Nanobody swaps against a Bacillales glyoxalase superfamily protein

A tryptophan, flanked by an aspartate and a glutamate, sits in one strand of the target, a glyoxalase superfamily protein from Bacillales. The binder was a nanobody of 120 residues, numbered here sequentially along the chain rather than by an antibody scheme. All structures and changes in binding were computed, and none came from experiment.

Target sequence: MAQFEIAGTTPILRMYDEEATKQFYTEFLEFRMDWEHRYEPDLPLYMQVSSGGCILHLSGHFGDGTPGTAVRIGVRNTEAFHDMLAAKRYKHARPGYNREERSVTLHDPSGNLLRFYEEIES

Starting nanobody: QVQLQESGGGLVQPGGSLRLSCAASGSSAFFPYPGWYRQTPGNQRELVATISYNGYTNYADSLKGRFTISRENAENTVYLQMNSLKPEDTAIYYCKYDALLSRGIFAYYWGQGTQVTVSS

A model of the two together, with the target as the first chain:
Amino acid sequence: MAQFEIAGTTPILRMYDEEATKQFYTEFLEFRMDWEHRYEPDLPLYMQVSSGGCILHLSGHFGDGTPGTAVRIGVRNTEAFHDMLAAKRYKHARPGYNREERSVTLHDPSGNLLRFYEEIES
Amino acid sequence: QVQLQESGGGLVQPGGSLRLSCAASGSSAFFPYPGWYRQTPGNQRELVATISYNGYTNYADSLKGRFTISRENAENTVYLQMNSLKPEDTAIYYCKYDALLSRGIFAYYWGQGTQVTVSS
Repeated sequence: MAQFEIAGTTPILRMYDEEATKQFYTEFLEFRMDWEHRYEPDLPLYMQVSSGGCILHLSGHFGDGTPGTAVRIGVRNTEAFHDMLAAKRYKHARPGYNREERSVTLHDPSGNLLRFYEEIES
Repeated sequence: QVQLQESGGGLVQPGGSLRLSCAASGSSAFFPYPGWYRQTPGNQRELVATISYNGYTNYADSLKGRFTISRENAENTVYLQMNSLKPEDTAIYYCKYDALLSRGIFAYYWGQGTQVTVSS
């Protein structure tokens, strides 16, 4: 009998504004820009950003994601994460911290919902 | 079809150095995360290092500091500089390339392997 193991997941989120999206994920959230690609020069951008074990794809291609999609992202020490965000003068958002849930909820420039929650070390 | 050409292996004394290279040819595909793996007889292939297109590296913990991965994007070539080699580094070293075929879909290509032997 063949054995298998599901090894992880990589969400693909819809992206409408390439520059705003890059700025939000890399400058505001401080994710790494791992790579970006166009299959042809005039086609939409497809890219990967990451932070620690969190890997996201962002796609400008029609049909790759639905606007308003939500993802939950685990963070060890969400208060420190929020403090980093709050120290920035980013042009649109002043994120709130939910102390009861120990969470930060953000919308990216394309309307995707990012729910950063406190991950308890196992 | 992607063809991988590995080179730089061989016999070396403990404490010596080798530089492995692996060039991908036969395709204009985008390769976001090539890397190196190694295998000893009777064991599973294990990660040595990977490098992203933008230069972010990941190393197996036990090898950090002795081995350095780098890449030349224009030539689709990845390198592994191996310093301070020890007999336990004796293995077949394989390069691996990932070709981005479609959004979120990859094809993986392995080199044929190059022998590195560290013996006193």

Each mutant was made from, and compared with, the parent sequence, meaning the best design up to that point. The starting nanobody could not be placed on the target with any confidence.

Mutant 1. When P32H was introduced into CDR1, predicted binding declined. The swap replaced a rigid proline with a polar ring, but neither version had a reliable position on the target, so there were no contacts to explain the loss.

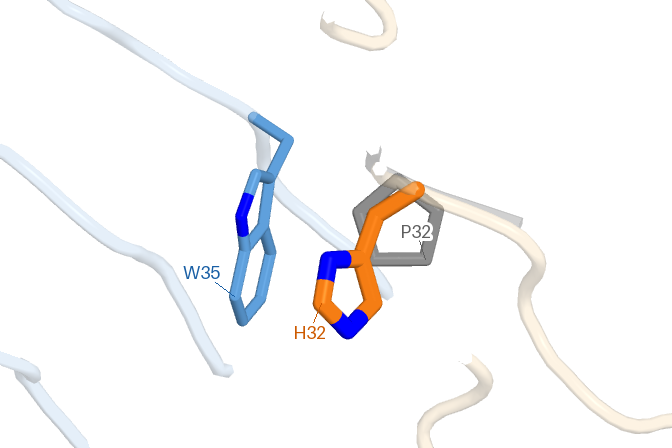
P32H near target Trp35, with the old side chain in gray, the new one in orange and the target's residues in blue. Each close-up shows one of several predicted models, with close polar atoms joined by dashes; the discussion ignores those that don't recur across predictions.

Mutant 2. R103S, in CDR3, made for a worse binder in the model. A long, positively charged side chain gave way to a small hydroxyl, and the complex remained unresolved.

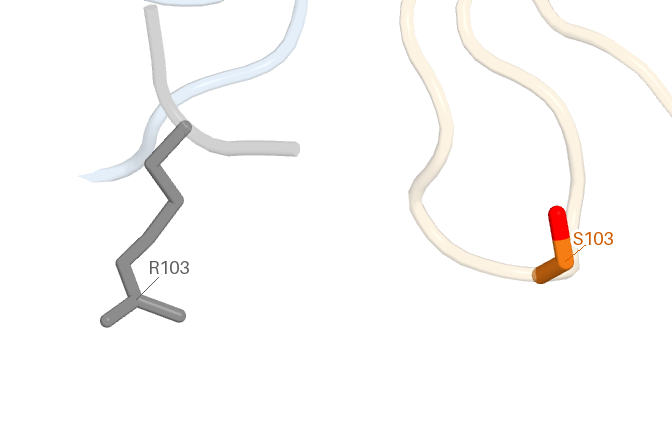
R103S, with the old binder laid onto the new pose and no target residue close enough to draw.

Mutant 3. CDR3 was changed by L100F, L101G, S102G and G104P, and what followed was weaker predicted binding. The new glycines and proline would have redistributed the loop's flexibility, but no dependable pose emerged from which to judge any one swap.

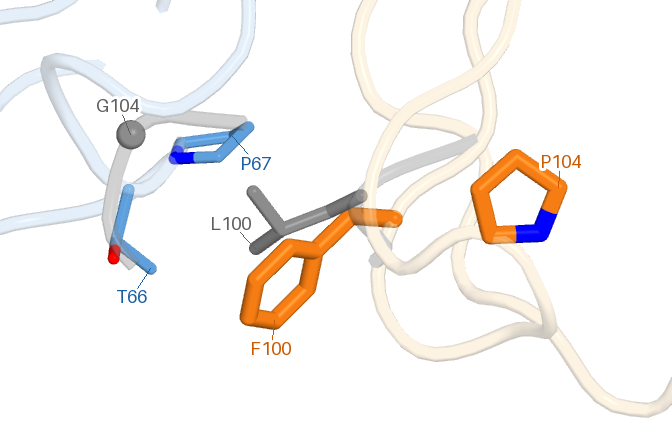
L100F and G104P near target Thr66 and Pro67, with the old binder laid onto the new pose.

Mutant 4. With F30G in CDR1 and L100D, S102F and G104E in CDR3, computed binding went down. The set removed hydrophobic side chains at 30 and 100, added one at 102 and brought in two negative charges. Placement stayed uncertain, leaving the cause open.

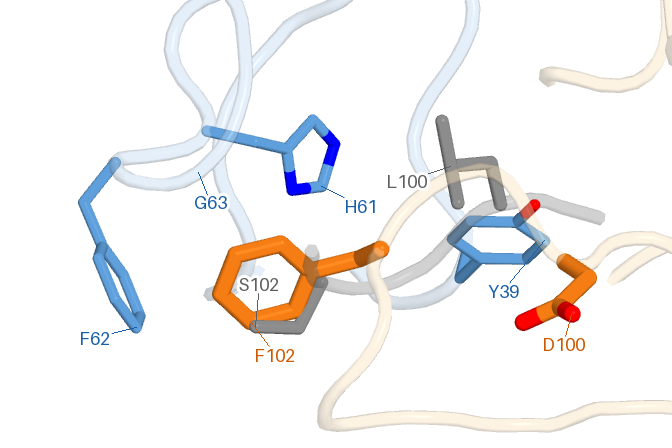
S102F and L100D near target Tyr39, His61, Phe62 and Gly63, with the old binder laid onto the new pose.

Mutant 5. The effect of L100N was to reduce predicted engagement of the target. Asparagine is close to leucine in size but polar, so lost hydrophobic character may have mattered, although there was no trustworthy interface to confirm it.

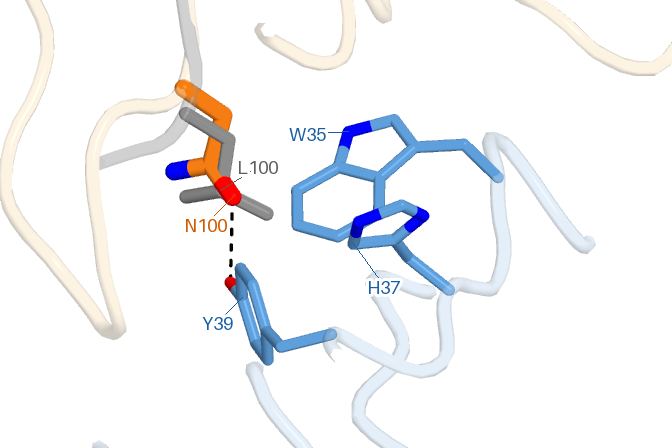
L100N near target Trp35, His37 and Tyr39.

Mutant 6. When P32I in CDR1 was combined with L100F, S102G and R103N in CDR3, modelled binding declined. Trading proline for a branched side chain, enlarging position 100 and removing the charge at 103 did not settle the nanobody on any site.

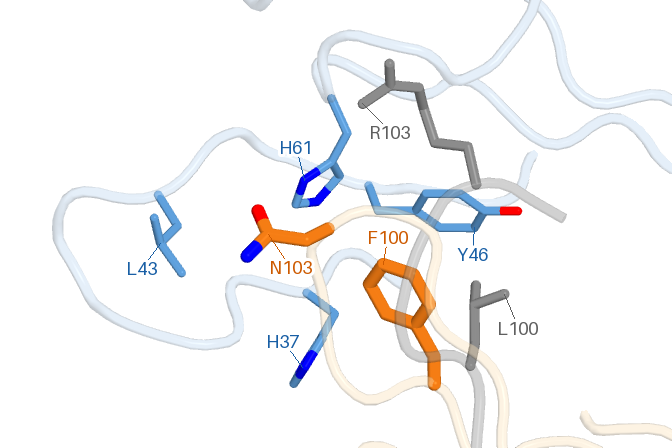
R103N and L100F near target His37, Leu43, Tyr46 and His61, with the old binder laid onto the new pose.

Mutant 7. R103G made for a poorer predicted binder, again without a credible pose. Taken with R103S, this suggested that simply shedding the arginine's bulk and charge offered nothing.

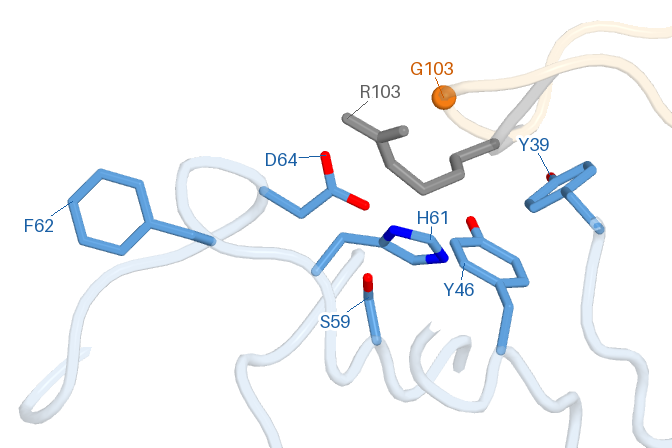
R103G near target Tyr39, Tyr46, Ser59, His61, Phe62 and Asp64.

Mutant 8. The binder was changed by R103H, and predicted binding improved. The nanobody now had a defined pose, in which its His103 lay against Asp64, in a target loop, and hydrogen-bonded to it. Arginine can also pair with a carboxylate, so the advantage probably lay in fit: a compact ring offered both a donor and a packing surface, a combination that serine and glycine lacked. This mutant became the parent sequence.

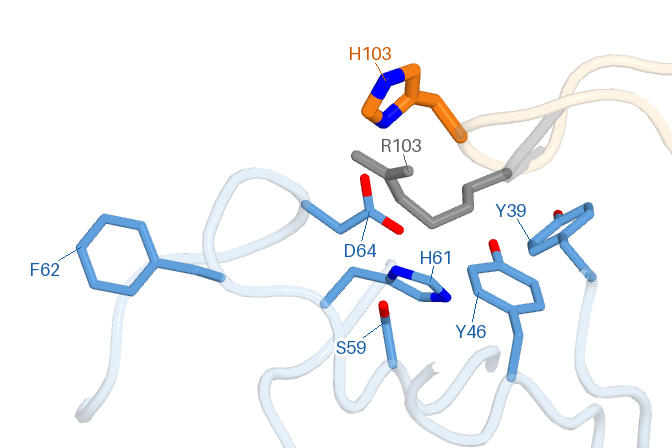
R103H near target Tyr39, Tyr46, Ser59, His61, Phe62 and Asp64.

Mutant 9. With G104S applied to the new parent, computed binding fell sharply. Gly104 of CDR3 had only grazed target Tyr39, Tyr46 and His57, yet with serine there the pose was no longer reliable. Such light contacts did not explain the loss; in this sequence, the loop may have depended on glycine's backbone freedom.

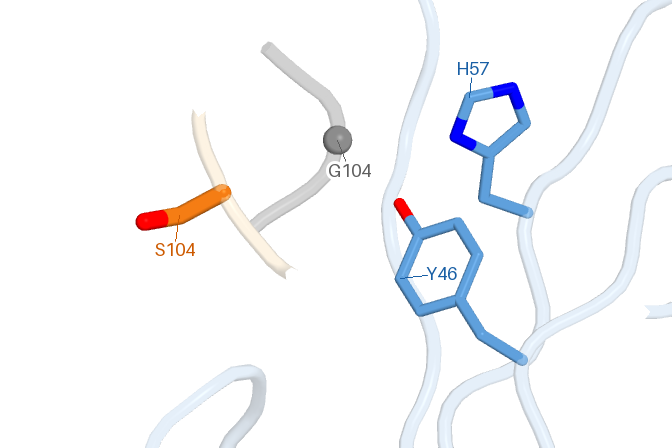
G104S near target Tyr46 and His57, with the mutant laid onto the earlier design's pose.

Mutant 10. The effect of Y33T, in CDR1, was a large gain in predicted engagement. The binder's Tyr33 had rested against target Asp34, whereas threonine just brushed Trp35. Since direct contact became lighter, the likely benefit was removal of a bulky ring, letting neighboring residues seat better along the target strand. Y33T was carried forward with R103H.

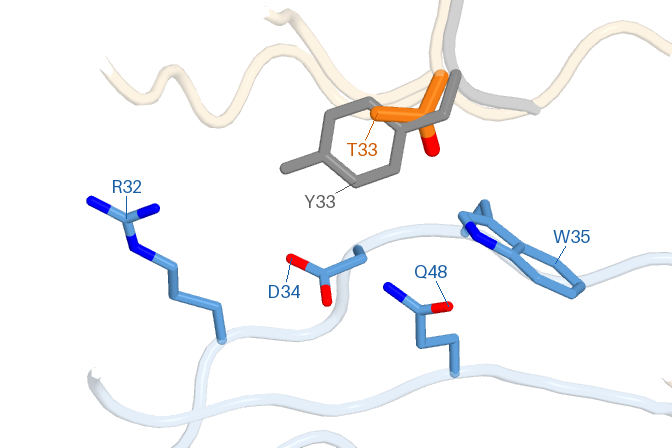
Y33T near target Arg32, Asp34, Trp35 and Gln48.

Mutant 11. When S52H and T57E in CDR2 were introduced with H103G and F106M in CDR3, predicted binding declined steeply. His52 still touched target Asp34 but lacked the serine's hydrogen bond to its backbone, and Glu57 lost the threonine's slight contact with Arg32. Gly103 gave up the hydrogen bond to Asp64, only skimming that residue and Ile12, while Met106 did not reproduce the phenylalanine's packing against Trp35 and His57.

Elsewhere, the binder's Asn54 exchanged its backbone-to-backbone bond with Asp34 for another hydrogen bond to that backbone, Tyr56 left target Met33, and Leu100 gained contact with Tyr46. With polar and aromatic contacts lost together, no single swap could be blamed.

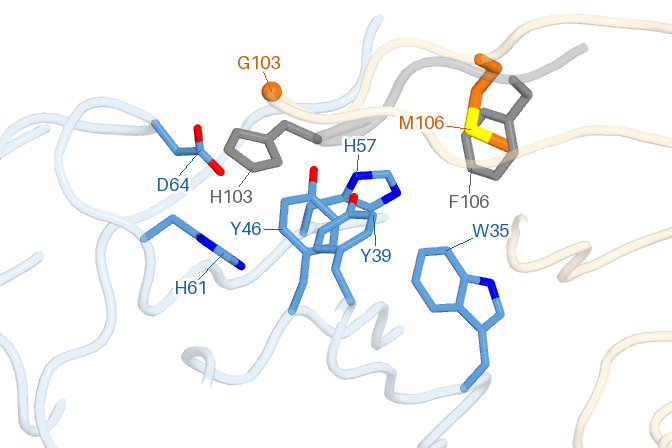
H103G and F106M near target Trp35, Tyr39, Tyr46, His57, His61 and Asp64.

Mutant 12. F30K, N58I, L100F and L101A, spread across all three CDRs, made for a much worse binder in the model, with no dependable pose. In the parent, Phe30 and Leu100 had both packed against target Trp35 and His37, with Leu100 also reaching Tyr39. Asn58 had hydrogen-bonded to Arg32, and Leu101 had lightly touched Tyr39. Lysine may have suited the aromatic patch poorly, phenylalanine may have crowded it, and isoleucine had no polar group for Arg32, but these effects could not be separated.

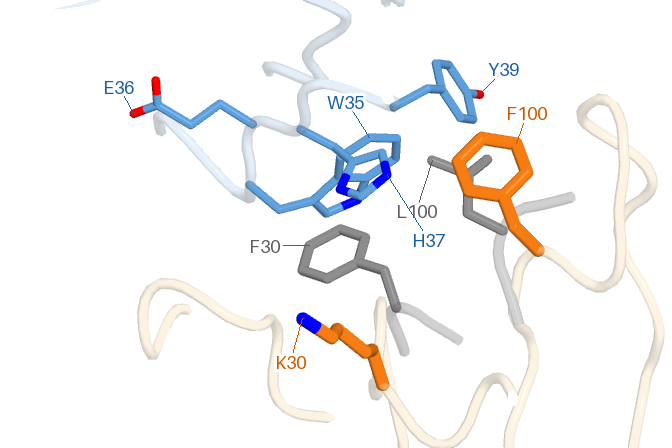
L100F and F30K near target Trp35, Glu36, His37 and Tyr39, with the mutant laid onto the earlier design's pose.

Mutant 13. The binder was changed by A29L and P34A in CDR1 and S102R and G104S in CDR3, and predicted binding was enhanced. Leu29 made a glancing contact with target Tyr39 that alanine had not, Arg102 touched Tyr39 as lightly as serine had, and binder position 34 stayed out of steady contact. Ser104 packed against Tyr46, which His103 now reached as well.

G104S alone had been very damaging in mutant 9, so its effect evidently depended on context, whether Thr33 or the accompanying swaps. Closer packing on Tyr46 was a plausible source of the gain, though no swap was isolated. All four entered the parent sequence.

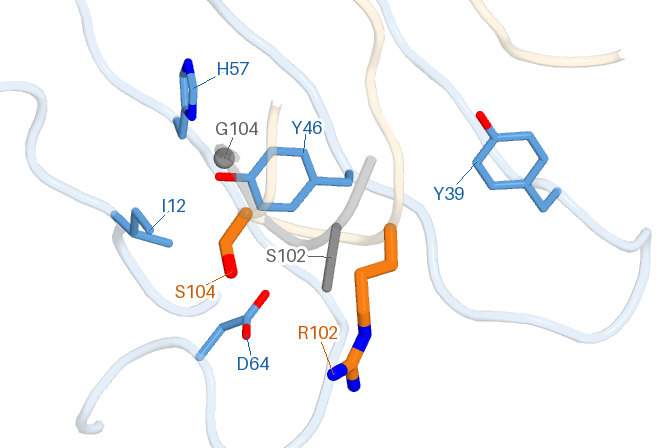
G104S and S102R near target Ile12, Tyr39, Tyr46, His57 and Asp64.

Mutant 14. With P32R, S52Y, R102Y and S104D, computed binding dropped a long way and the placement became uncertain. In the parent, Pro32 had lain against target Trp35, Ser52 had bonded to the Asp34 backbone, Arg102 had grazed Tyr39, and Ser104 had packed against Tyr46. Large side chains at 32 and 52 may not have fitted, and Asp104 may have been repelled by nearby Asp64.

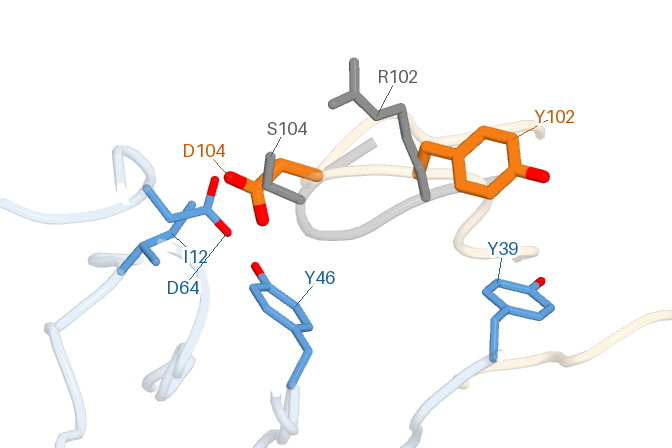
S104D and R102Y near target Ile12, Tyr39, Tyr46 and Asp64, with the mutant laid onto the earlier design's pose.

Mutant 15. The joint effect of F30S, P32D, Y53Q and F106E was a severe reduction in predicted engagement, leaving no convincing pose. All four original residues had touched target Trp35, Tyr53 only lightly. Phe30 had also packed against His37 and Tyr39, and Phe106 against His57. Replacing their rings with polar or acidic groups presumably stripped the tryptophan of its nonpolar cover.

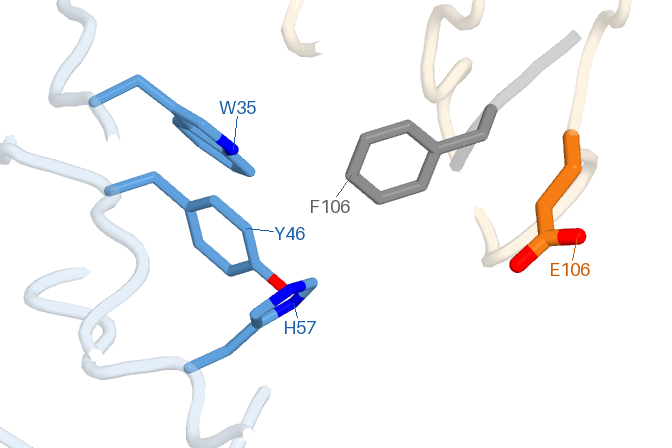
F106E near target Trp35, Tyr46 and His57, with the mutant laid onto the earlier design's pose.

Mutant 16. When P32M and T33V in CDR1 were introduced with S52G and N58R in CDR2, modelled binding declined greatly, and the pose could not be trusted. Pro32 and, more faintly, Thr33 had contacted target Trp35. Glycine removed the hydroxyl that probably held the Asp34 backbone, and arginine put a positive charge where Asn58 had bonded to target Arg32. Any of these could have contributed.

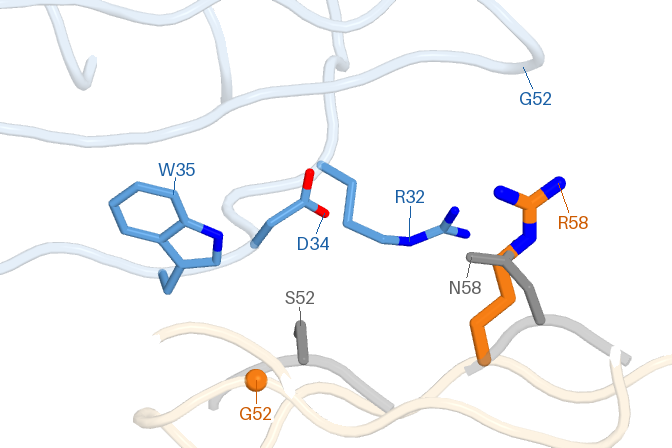
S52G and N58R near target Arg32, Asp34, Trp35 and Gly52.

Mutant 17. N58Q made for an essentially unchanged binder by prediction. The longer amide lost the hydrogen bond to target Arg32, and the backbone of binder Thr57 lost its bond to the same residue. These bonds at the edge of the site therefore seemed to contribute little. The parent sequence kept Asn58.

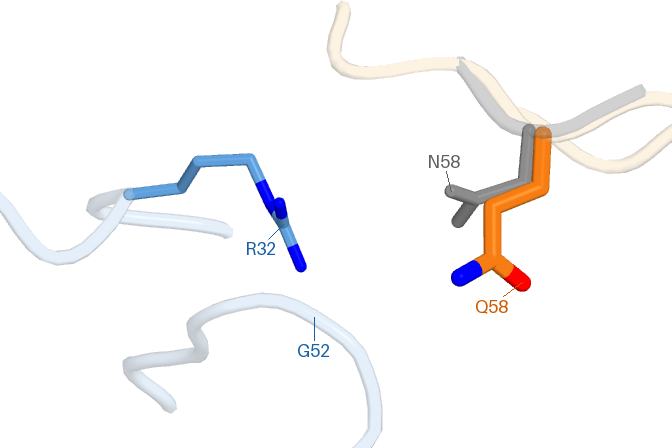
N58Q near target Arg32 and Gly52.

Mutant 18. CDR2 was changed by Y53M, and predicted binding was badly impaired. Tyrosine and methionine both made only slight contact with target Asp34 and Trp35, so the contacts did not account for the result. The ring may have helped shape the binder's own loops. Tyr53 was retained.

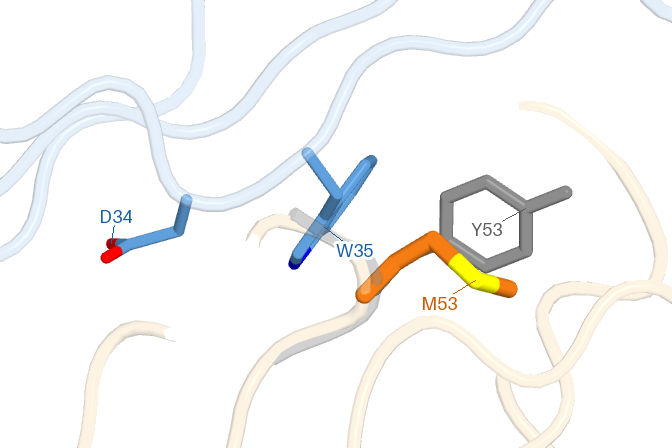
Y53M near target Asp34 and Trp35.

The best design overall was mutant 13, carrying A29L, Y33T, P34A, S102R, R103H and G104S. It was predicted to bind far better than the starting nanobody, through a confidently modelled interface.

Final nanobody: QVQLQESGGGLVQPGGSLRLSCAASGSSLFFPTAGWYRQTPGNQRELVATISYNGYTNYADSLKGRFTISRENAENTVYLQMNSLKPEDTAIYYCKYDALLRHSIFAYYWGQGTQVTVSS

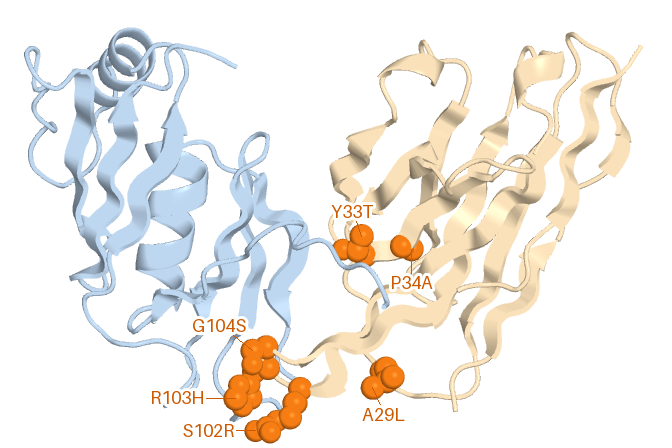
The final complex, with the target in pale blue, the binder in pale orange and side chains that differ from the start as orange spheres.

The predictions favored a binder that covered target Trp35 and the rings around it with nonpolar side chains. Phe30, Pro32, Leu100 and Phe106 all met the tryptophan. Phe30 and Leu100 also packed against His37 and hydrogen-bonded to Tyr39 through their backbones, while Phe106 reached His57.

On one side, CDR2 followed the target strand from Arg32 to Asp34, with small polar residues, Ser52 and Asn54, bonding to its backbone and Tyr56 lying against Arg32 and Met33. The bonds from Thr57 and Asn58 to Arg32 appeared dispensable. On the other side, the predictions favored histidine at binder position 103, bonded to Asp64 and packed against Tyr46 and His61. Serine at 104 added contact with Tyr46, but was favored only in company with other swaps.

Threonine was preferred to bulky tyrosine at binder position 33, whereas tyrosine was clearly preferred to methionine at 53 despite its light contact. The predictions argued against arginine, serine or glycine at 103. They also disfavored polar or charged replacements around Trp35, large side chains at 52 and acidic ones at 104, although that evidence came largely from mutants carrying several swaps at once.